# A nanobody against the helical face of YlqD

A glutamate projects from a helix of YlqD, a protein from Bacillaceae, and the starting nanobody's CDR2 loop gathers around it with hydrogen bonds. Nobody has measured binding here: every structure and outcome comes from a computer prediction.

Target sequence: MKIIKKIAVKQVLTEESKRVISHKLQFEGSQLRKECEQLLFEMKKAERSTKGKFNALRTSFLKEIERREAKLKSIEFQLEQLEIVPLGTEIKESEVEAILEIKEGDHWDKIAKEIIVENGIVKEIRRG

Starting nanobody: EVQLVESGGGLVQAGGSLRLSCVASGITIDNKVMAWYRQPPGNERDWVATITLRHTIYADSVKGRFTVSRDNAKNTLYLQMNSLEPEDTATYYCWDQSRGIWGQGTLVTVSS

Predicted starting complex, target first:
Amino acid sequence: MKIIKKIAVKQVLTEESKRVISHKLQFEGSQLRKECEQLLFEMKKAERSTKGKFNALRTSFLKEIERREAKLKSIEFQLEQLEIVPLGTEIKESEVEAILEIKEGDHWDKIAKEIIVENGIVKEIRRG
Amino acid sequence: EVQLVESGGGLVQAGGSLRLSCVASGITIDNKVMAWYRQPPGNERDWVATITLRHTIYADSVKGRFTVSRDNAKNTLYLQMNSLEPEDTATYYCWDQSRGIWGQGTLVTVSS
Repeated sequence: MKIIKKIAVKQVLTEESKRVISHKLQFEGSQLRKECEQLLFEMKKAERSTKGKFNALRTSFLKEIERREAKLKSIEFQLEQLEIVPLGTEIKESEVEAILEIKEGDHWDKIAKEIIVENGIVKEIRRG
Repeated sequence: EVQLVESGGGLVQAGGSLRLSCVASGITIDNKVMAWYRQPPGNERDWVATITLRHTIYADSVKGRFTVSRDNAKNTLYLQMNSLEPEDTATYYCWDQSRGIWGQGTLVTVSS
């Protein structure tokens, strides 16, 4: 019988993967900062062109800014953690859906749970 | 229970300065979107300033004269008001966006 299971993909932290993860996070942070600046500009522009019930519109812009600032705070925390976590640490990067075959007599706790990647190479398929 | 309590209002002469405080309890204001509003006598509540995690934003009528800030250790939002004008006379309210909660207000009166 075949089942579908979500399994974690973890990356071993190396000098190379640390550099790649850091650049990705820095780029995402830069994009989010630019989006916040654009939202602030658009809010000020709308405020000058709108009369009456601007308070609701301001709140809408500020909610979009708040969502992005929360993501920025998360990115900044991840960058800080990246600087202090020892090399060799396994960091969850993503999940994949795996098609697994099971049969009567299989040990349920021996089903594949994690894929460990180091520098682009599958290092281990970890089983319970 | 979440509460916002404003203080620091009073009577001040035109050209003077005043600092308002808004002490929050029941929530932390660290990364919250917070705002100051004011209600002039007989008028609707007007937006004054907003602080986000990374930005401060001001109504044109107060820009350059007012500064919003927060002290996370004291869980307190501030409004520094400089170069006060009689038109700044109002009850000033603190507002928390996430919960939609208002303070009870503090009265500022600016005399000629």

Numbering runs sequentially along each chain, without an antibody scheme, making that glutamate E69. Each round applies swaps to the template, the best design so far. Swaps are always in the binder, and the residues they touch are the target's.

## CDR2 and its neighbours

Q: T50 in CDR2 rests on L62. What does T50E do?

A: It is predicted to be neutral, so the template stays. E50 keeps L62 and forms a salt bridge with R58, while binder I57 loses M43 and the framework gains contacts. The cost of partly burying a charge may cancel the gains.

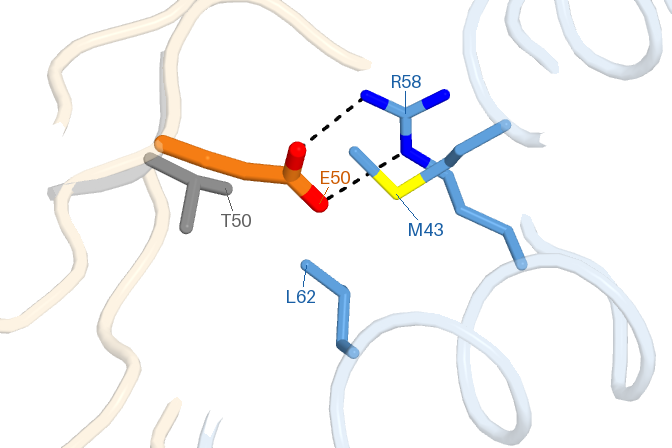
T50E beside target M43, R58 and L62, with the old side chain gray, the new one orange and target residues blue. Dashes in these pictures mark polar contacts in a single prediction; some don't hold up in repeat predictions, and the text doesn't count them.

Q: T52 hydrogen-bonds to E69. R54 bonds to it through the backbone, packs on L72 and pairs with E76, though near the like charge of R33. What about T52E with R54G?

A: The pair comes out far behind in the prediction, with no dependable pose. An acid facing E69 and the lost arginine side chain could each be responsible.

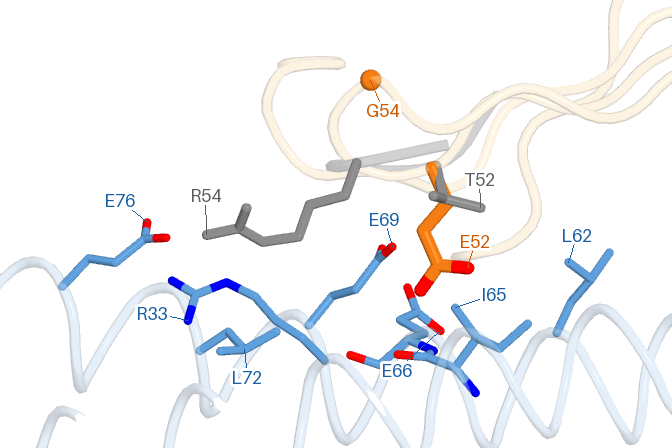
T52E and R54G overlaid on the template's pose, near target R33, E69, L72 and E76.

Q: V33 in CDR1 lies against E66, and T52 bonds to E69. How do V33I and T52N fare?

A: They are predicted to be deleterious, and the placement becomes uncertain. Both side chains grow, so crowding is plausible, but neither swap is isolated.

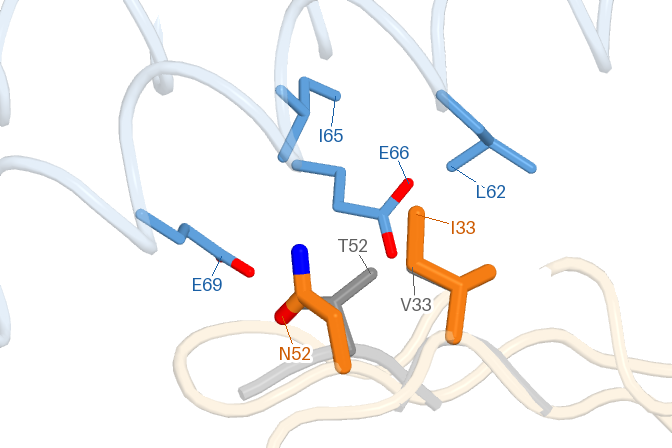
V33I and T52N overlaid on the template's pose, by target L62, E66 and E69.

Q: H55 touches L40 and hydrogen-bonds to E69. Can H55N do the same job?

A: This swap alone falls far behind in the prediction, leaving no reliable pose. Asparagine can still donate a hydrogen bond, so the missing ring may be what matters.

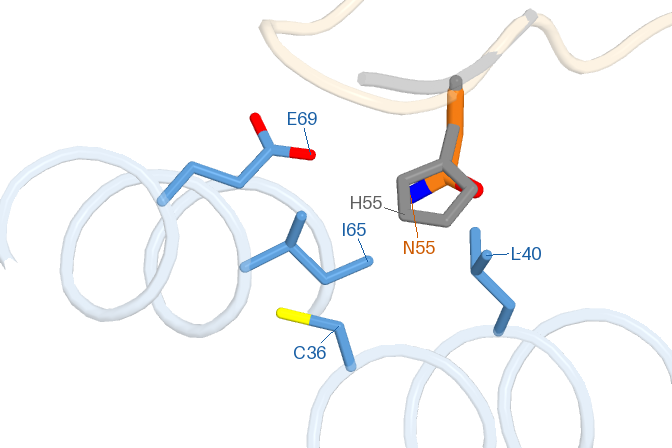
H55N overlaid on the template's pose, near target C36, L40 and E69.

## CDR3, CDR1 and the patch around L40

Q: Binder Y58 in CDR2 has no lasting target contact, and Q97 in CDR3 only grazes T59, L62, K63 and E66. What follows from Y58E with Q97N?

A: The pair comes out ahead in the prediction and becomes the template. N97 hydrogen-bonds to the backbone of T59 and packs on T59 and L62. In the framework, Y37 meets target F54, and W47 gains target E47 and G52. The shorter amide seems to fit the helix better, though E58, still without steady contact, may contribute indirectly.

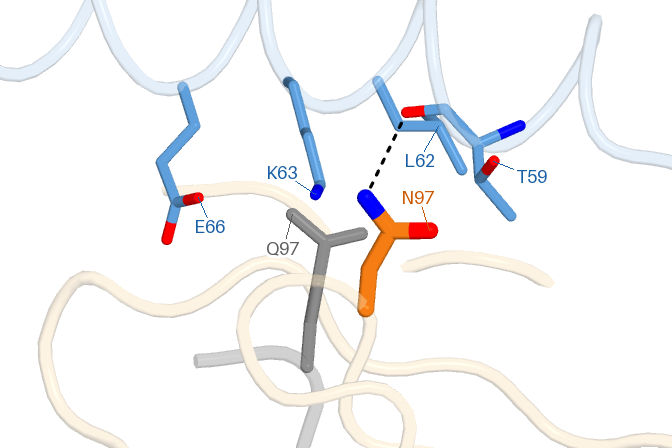
Q97N with target T59, L62, K63 and E66.

Q: V33 now nestles against both L62 and E66. What does V33L bring?

A: It is predicted to be strongly deleterious, and no convincing pose emerges. Leucine reaches farther than valine, probably too far for this space.

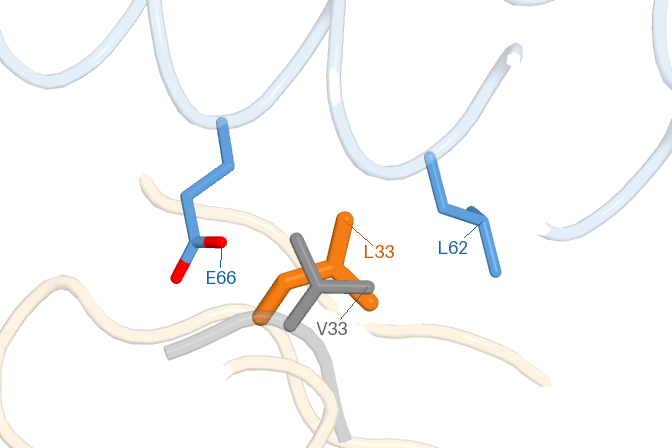
V33L beside target L62 and E66.

Q: H55 still touches L40 and E69, while S98 in CDR3 brushes K63 and E66. What of H55Y with S98R?

A: Together they are predicted to be beneficial, and both enter the template. Y55 gives up the E69 bond but covers C36 as well as L40, and R98 packs on E66. Binder W47 loses E47, and L53 loses K73. A broader ring plausibly suits this nonpolar patch, as a positive charge suits E66, but the credit cannot be divided.

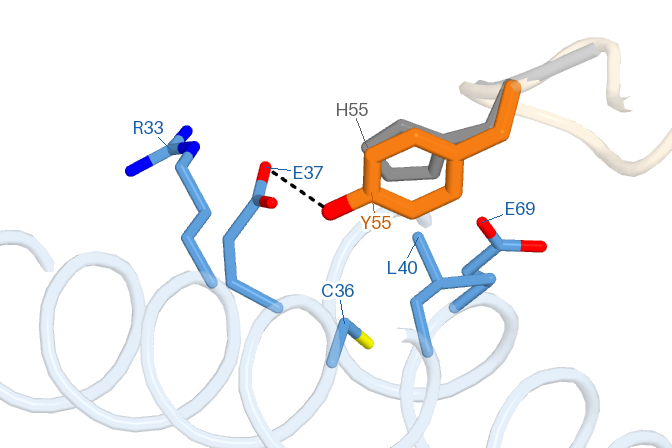
H55Y among target R33, C36, E37, L40 and E69.

Q: V33 packs on L62 and E66, and its backbone now bonds to E66. What happens with V33G?

A: The design drops far behind in the prediction and has no settled pose. Glycine presumably leaves a gap and loosens the backbone. With leucine also faring poorly, this suggests a narrow size preference.

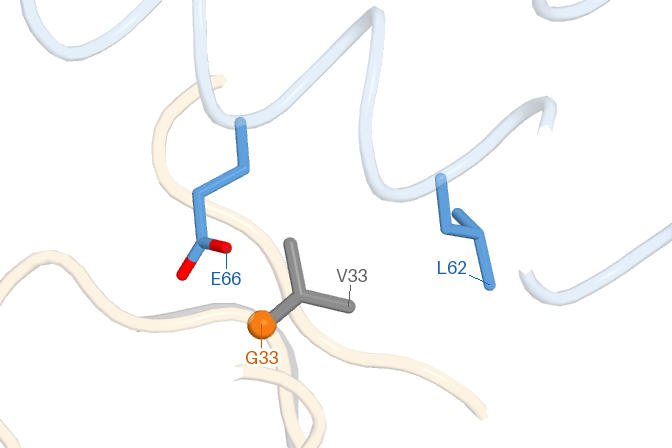
V33G overlaid on the template's pose, by target L62 and E66.

Q: Y55 covers C36 and L40, and I57 in CDR2 also leans on L40. How does Y55D with I57V compare?

A: The predicted effect is strongly deleterious. The pose shifts, D55 loses C36 and sits near E69, and V57 moves onto M43 and K44. Repulsion between the acids and thinner cover over L40 are likely causes.

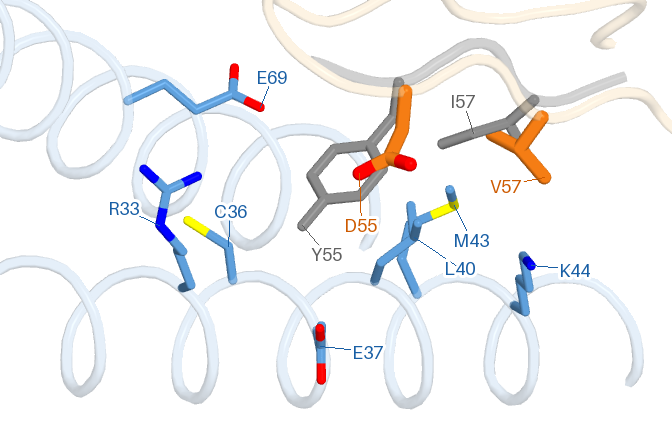
Y55D and I57V near target C36, L40, M43, K44 and E69.

Q: Take V33, on L62 and E66, and Y55, on C36 and L40. What do V33L and Y55W yield?

A: They land far behind in the prediction, without a trustworthy pose. V33L did that alone earlier, so we learn little about tryptophan.

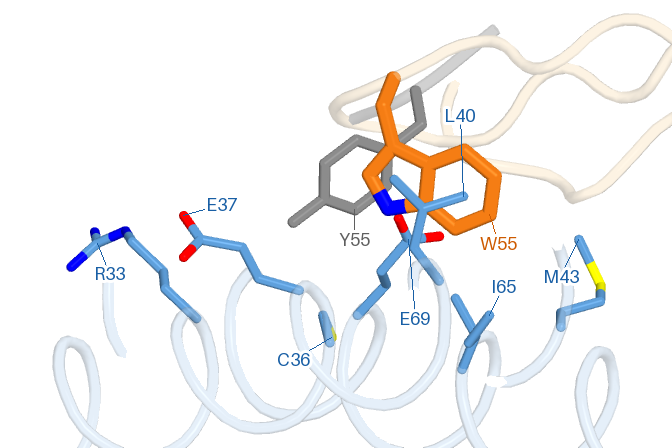
Y55W among target residues including C36, L40, M43 and E69.

Q: I57 packs on L40, and R98 on E66. What about I57Q with R98Y?

A: This round comes out behind in the prediction. Q57 keeps L40 and bonds to its backbone, but Y98 only skims K63 and E66, and binder V33 loses its bond to E66. The new hydrogen bond apparently cannot offset the looser hold there.

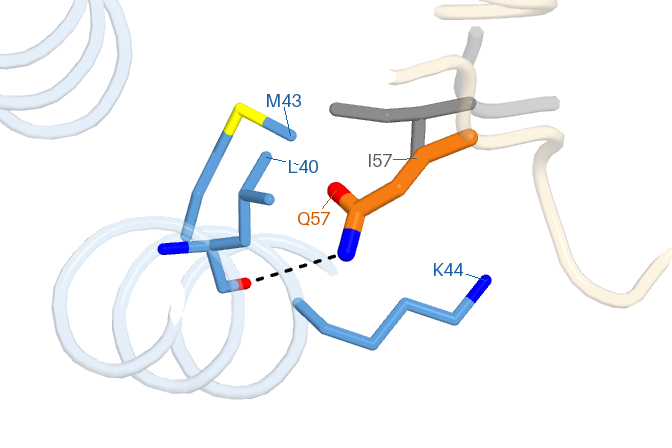
I57Q with target L40, M43 and K44.

## Along the helix from T59 to E76

Q: K32 in CDR1 lightly touches E66, and N97 holds T59 and L62. How do K32E and N97Y fare?

A: They are predicted to be highly deleterious, with no clear placement. E32 may repel E66, or the bulky Y97 may not fit where asparagine did.

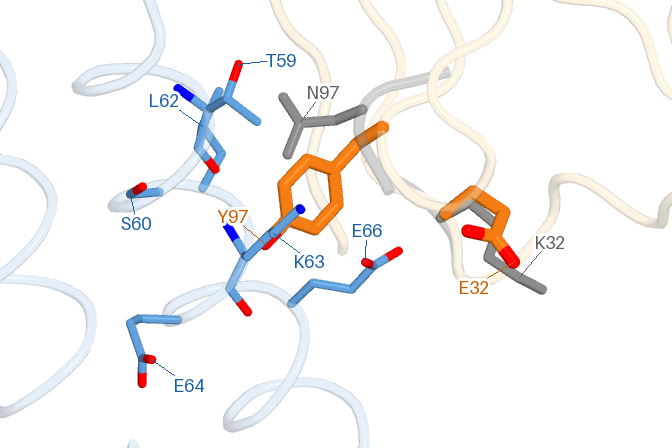
K32E and N97Y overlaid on the template's pose, near target T59, L62, K63 and E66.

Q: T52 bonds to E69 by its side chain, while L53 packs on E69 and bonds to it by its backbone. What comes of T52V with L53Y?

A: The prediction puts the pair far behind and offers no firm pose. Valine has threonine's shape but lacks its hydroxyl, a possible explanation, although this round cannot separate the swaps.

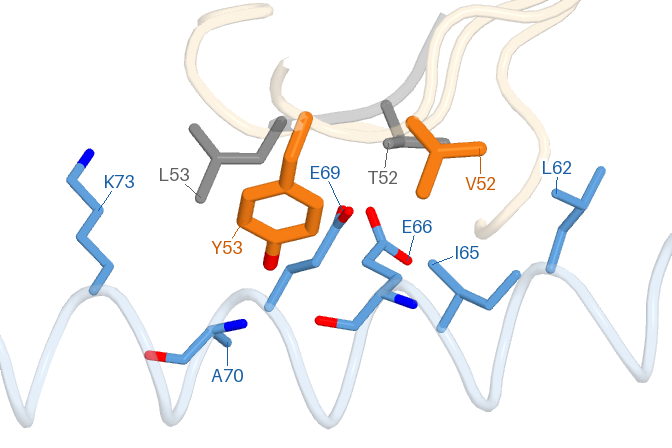
T52V and L53Y overlaid on the template's pose, near target E66, E69 and K73.

Q: With V33 on L62 and E66, and T52 bonded to E69, what do V33L and T52R do?

A: Their predicted effect is severely deleterious, and the pose is unreliable. Arginine complements E69 in charge but may be too long, and V33L could explain the result by itself.

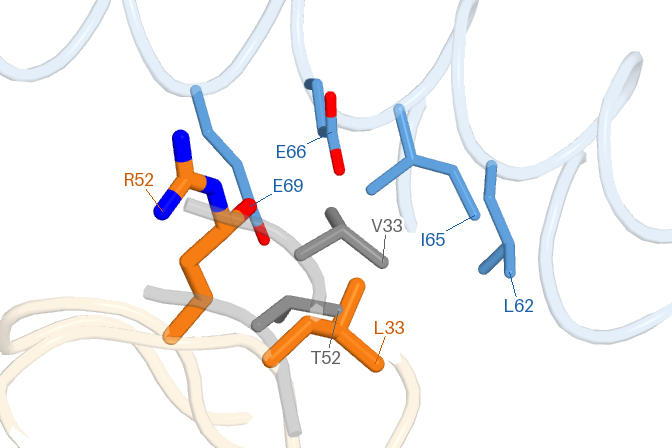
V33L and T52R by target L62, I65, E66 and E69.

Q: Y55 lies on C36 and L40, and N97 on T59 and L62. What about Y55N with N97K?

A: The variant comes out far behind in the prediction. N55 bonds to E69 but loses C36, and K97 pairs with E66 but leaves T59. CDR2 gains L72 and K73, while CDR1 loses K73 and its bond to E66. The new polar links seem a poor trade for the earlier fit.

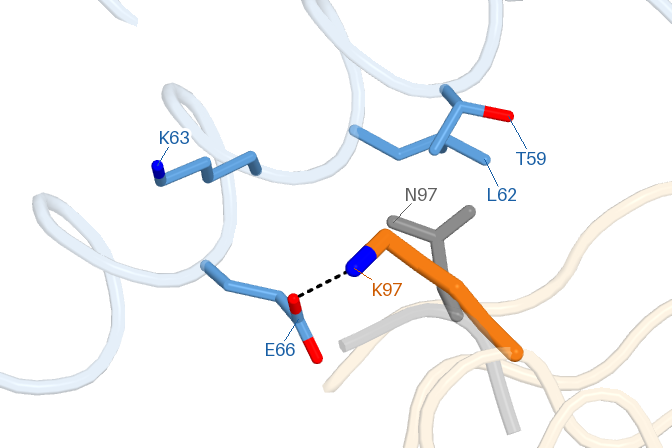
N97K with target T59, L62, K63 and E66.

Q: L53 packs on E69 and bonds to it through the backbone. What does L53Y do alone?

A: It is predicted to be beneficial and becomes the template. Y53 keeps the E69 contacts, extends over K73 and E76, and hydrogen-bonds to E76. A ring with a polar tip likely suits these long, charged side chains. That points to T52V as the liability in the earlier pairing.

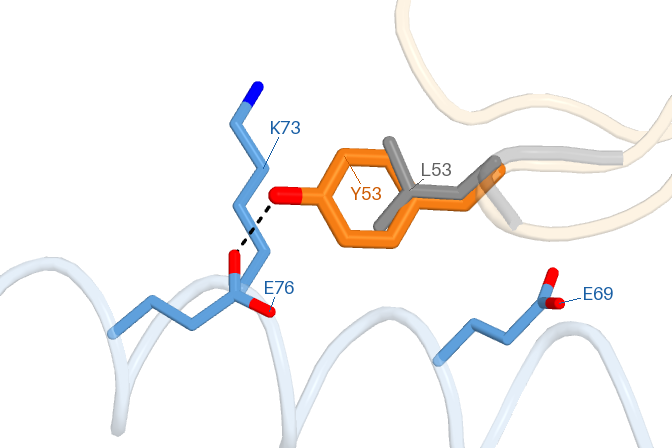
L53Y with target E69, K73 and E76.

## The whole interface

The best design carries L53Y, H55Y, Y58E, Q97N and S98R. It comes out far ahead of the start in the prediction, though its modelled interface is only moderately certain.

Final nanobody: EVQLVESGGGLVQAGGSLRLSCVASGITIDNKVMAWYRQPPGNERDWVATITYRYTIEADSVKGRFTVSRDNAKNTLYLQMNSLEPEDTATYYCWDNRRGIWGQGTLVTVSS

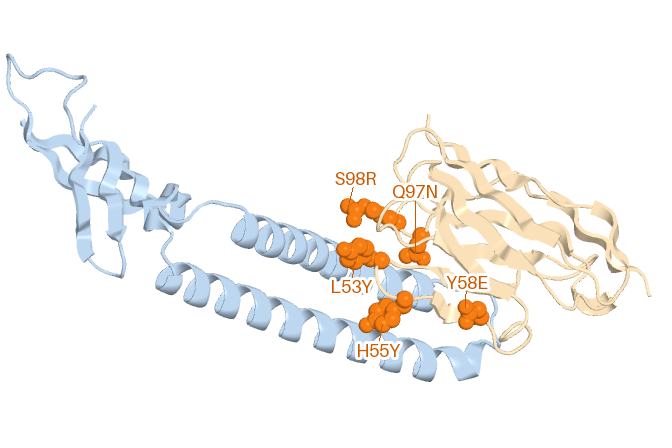
The final complex, with the target pale blue, the binder pale orange and the changed side chains as orange spheres.

The predictions favor a CDR2 built around target E69, with the small hydroxyl-bearing T52 and the backbone of binder positions 53 and 54 supplying hydrogen bonds. Tyrosines flank it, Y53 toward K73 and E76 and Y55 over C36 and L40, supported by the nonpolar I57. Against L62 and E66, binder position 33 prefers valine. N97 at the T59 backbone and R98 by E66 are also favored, though each arrived with another swap. Binder D30 pairs with K73, and the framework holds the target loop from G52 to F54.

The predictions argue against resizing V33, shrinking the ring at 55 and, less directly, replacing T52, enlarging N97 or placing acids beside E66 and E69. An added salt bridge or hydrogen bond is not enough if the surrounding fit suffers.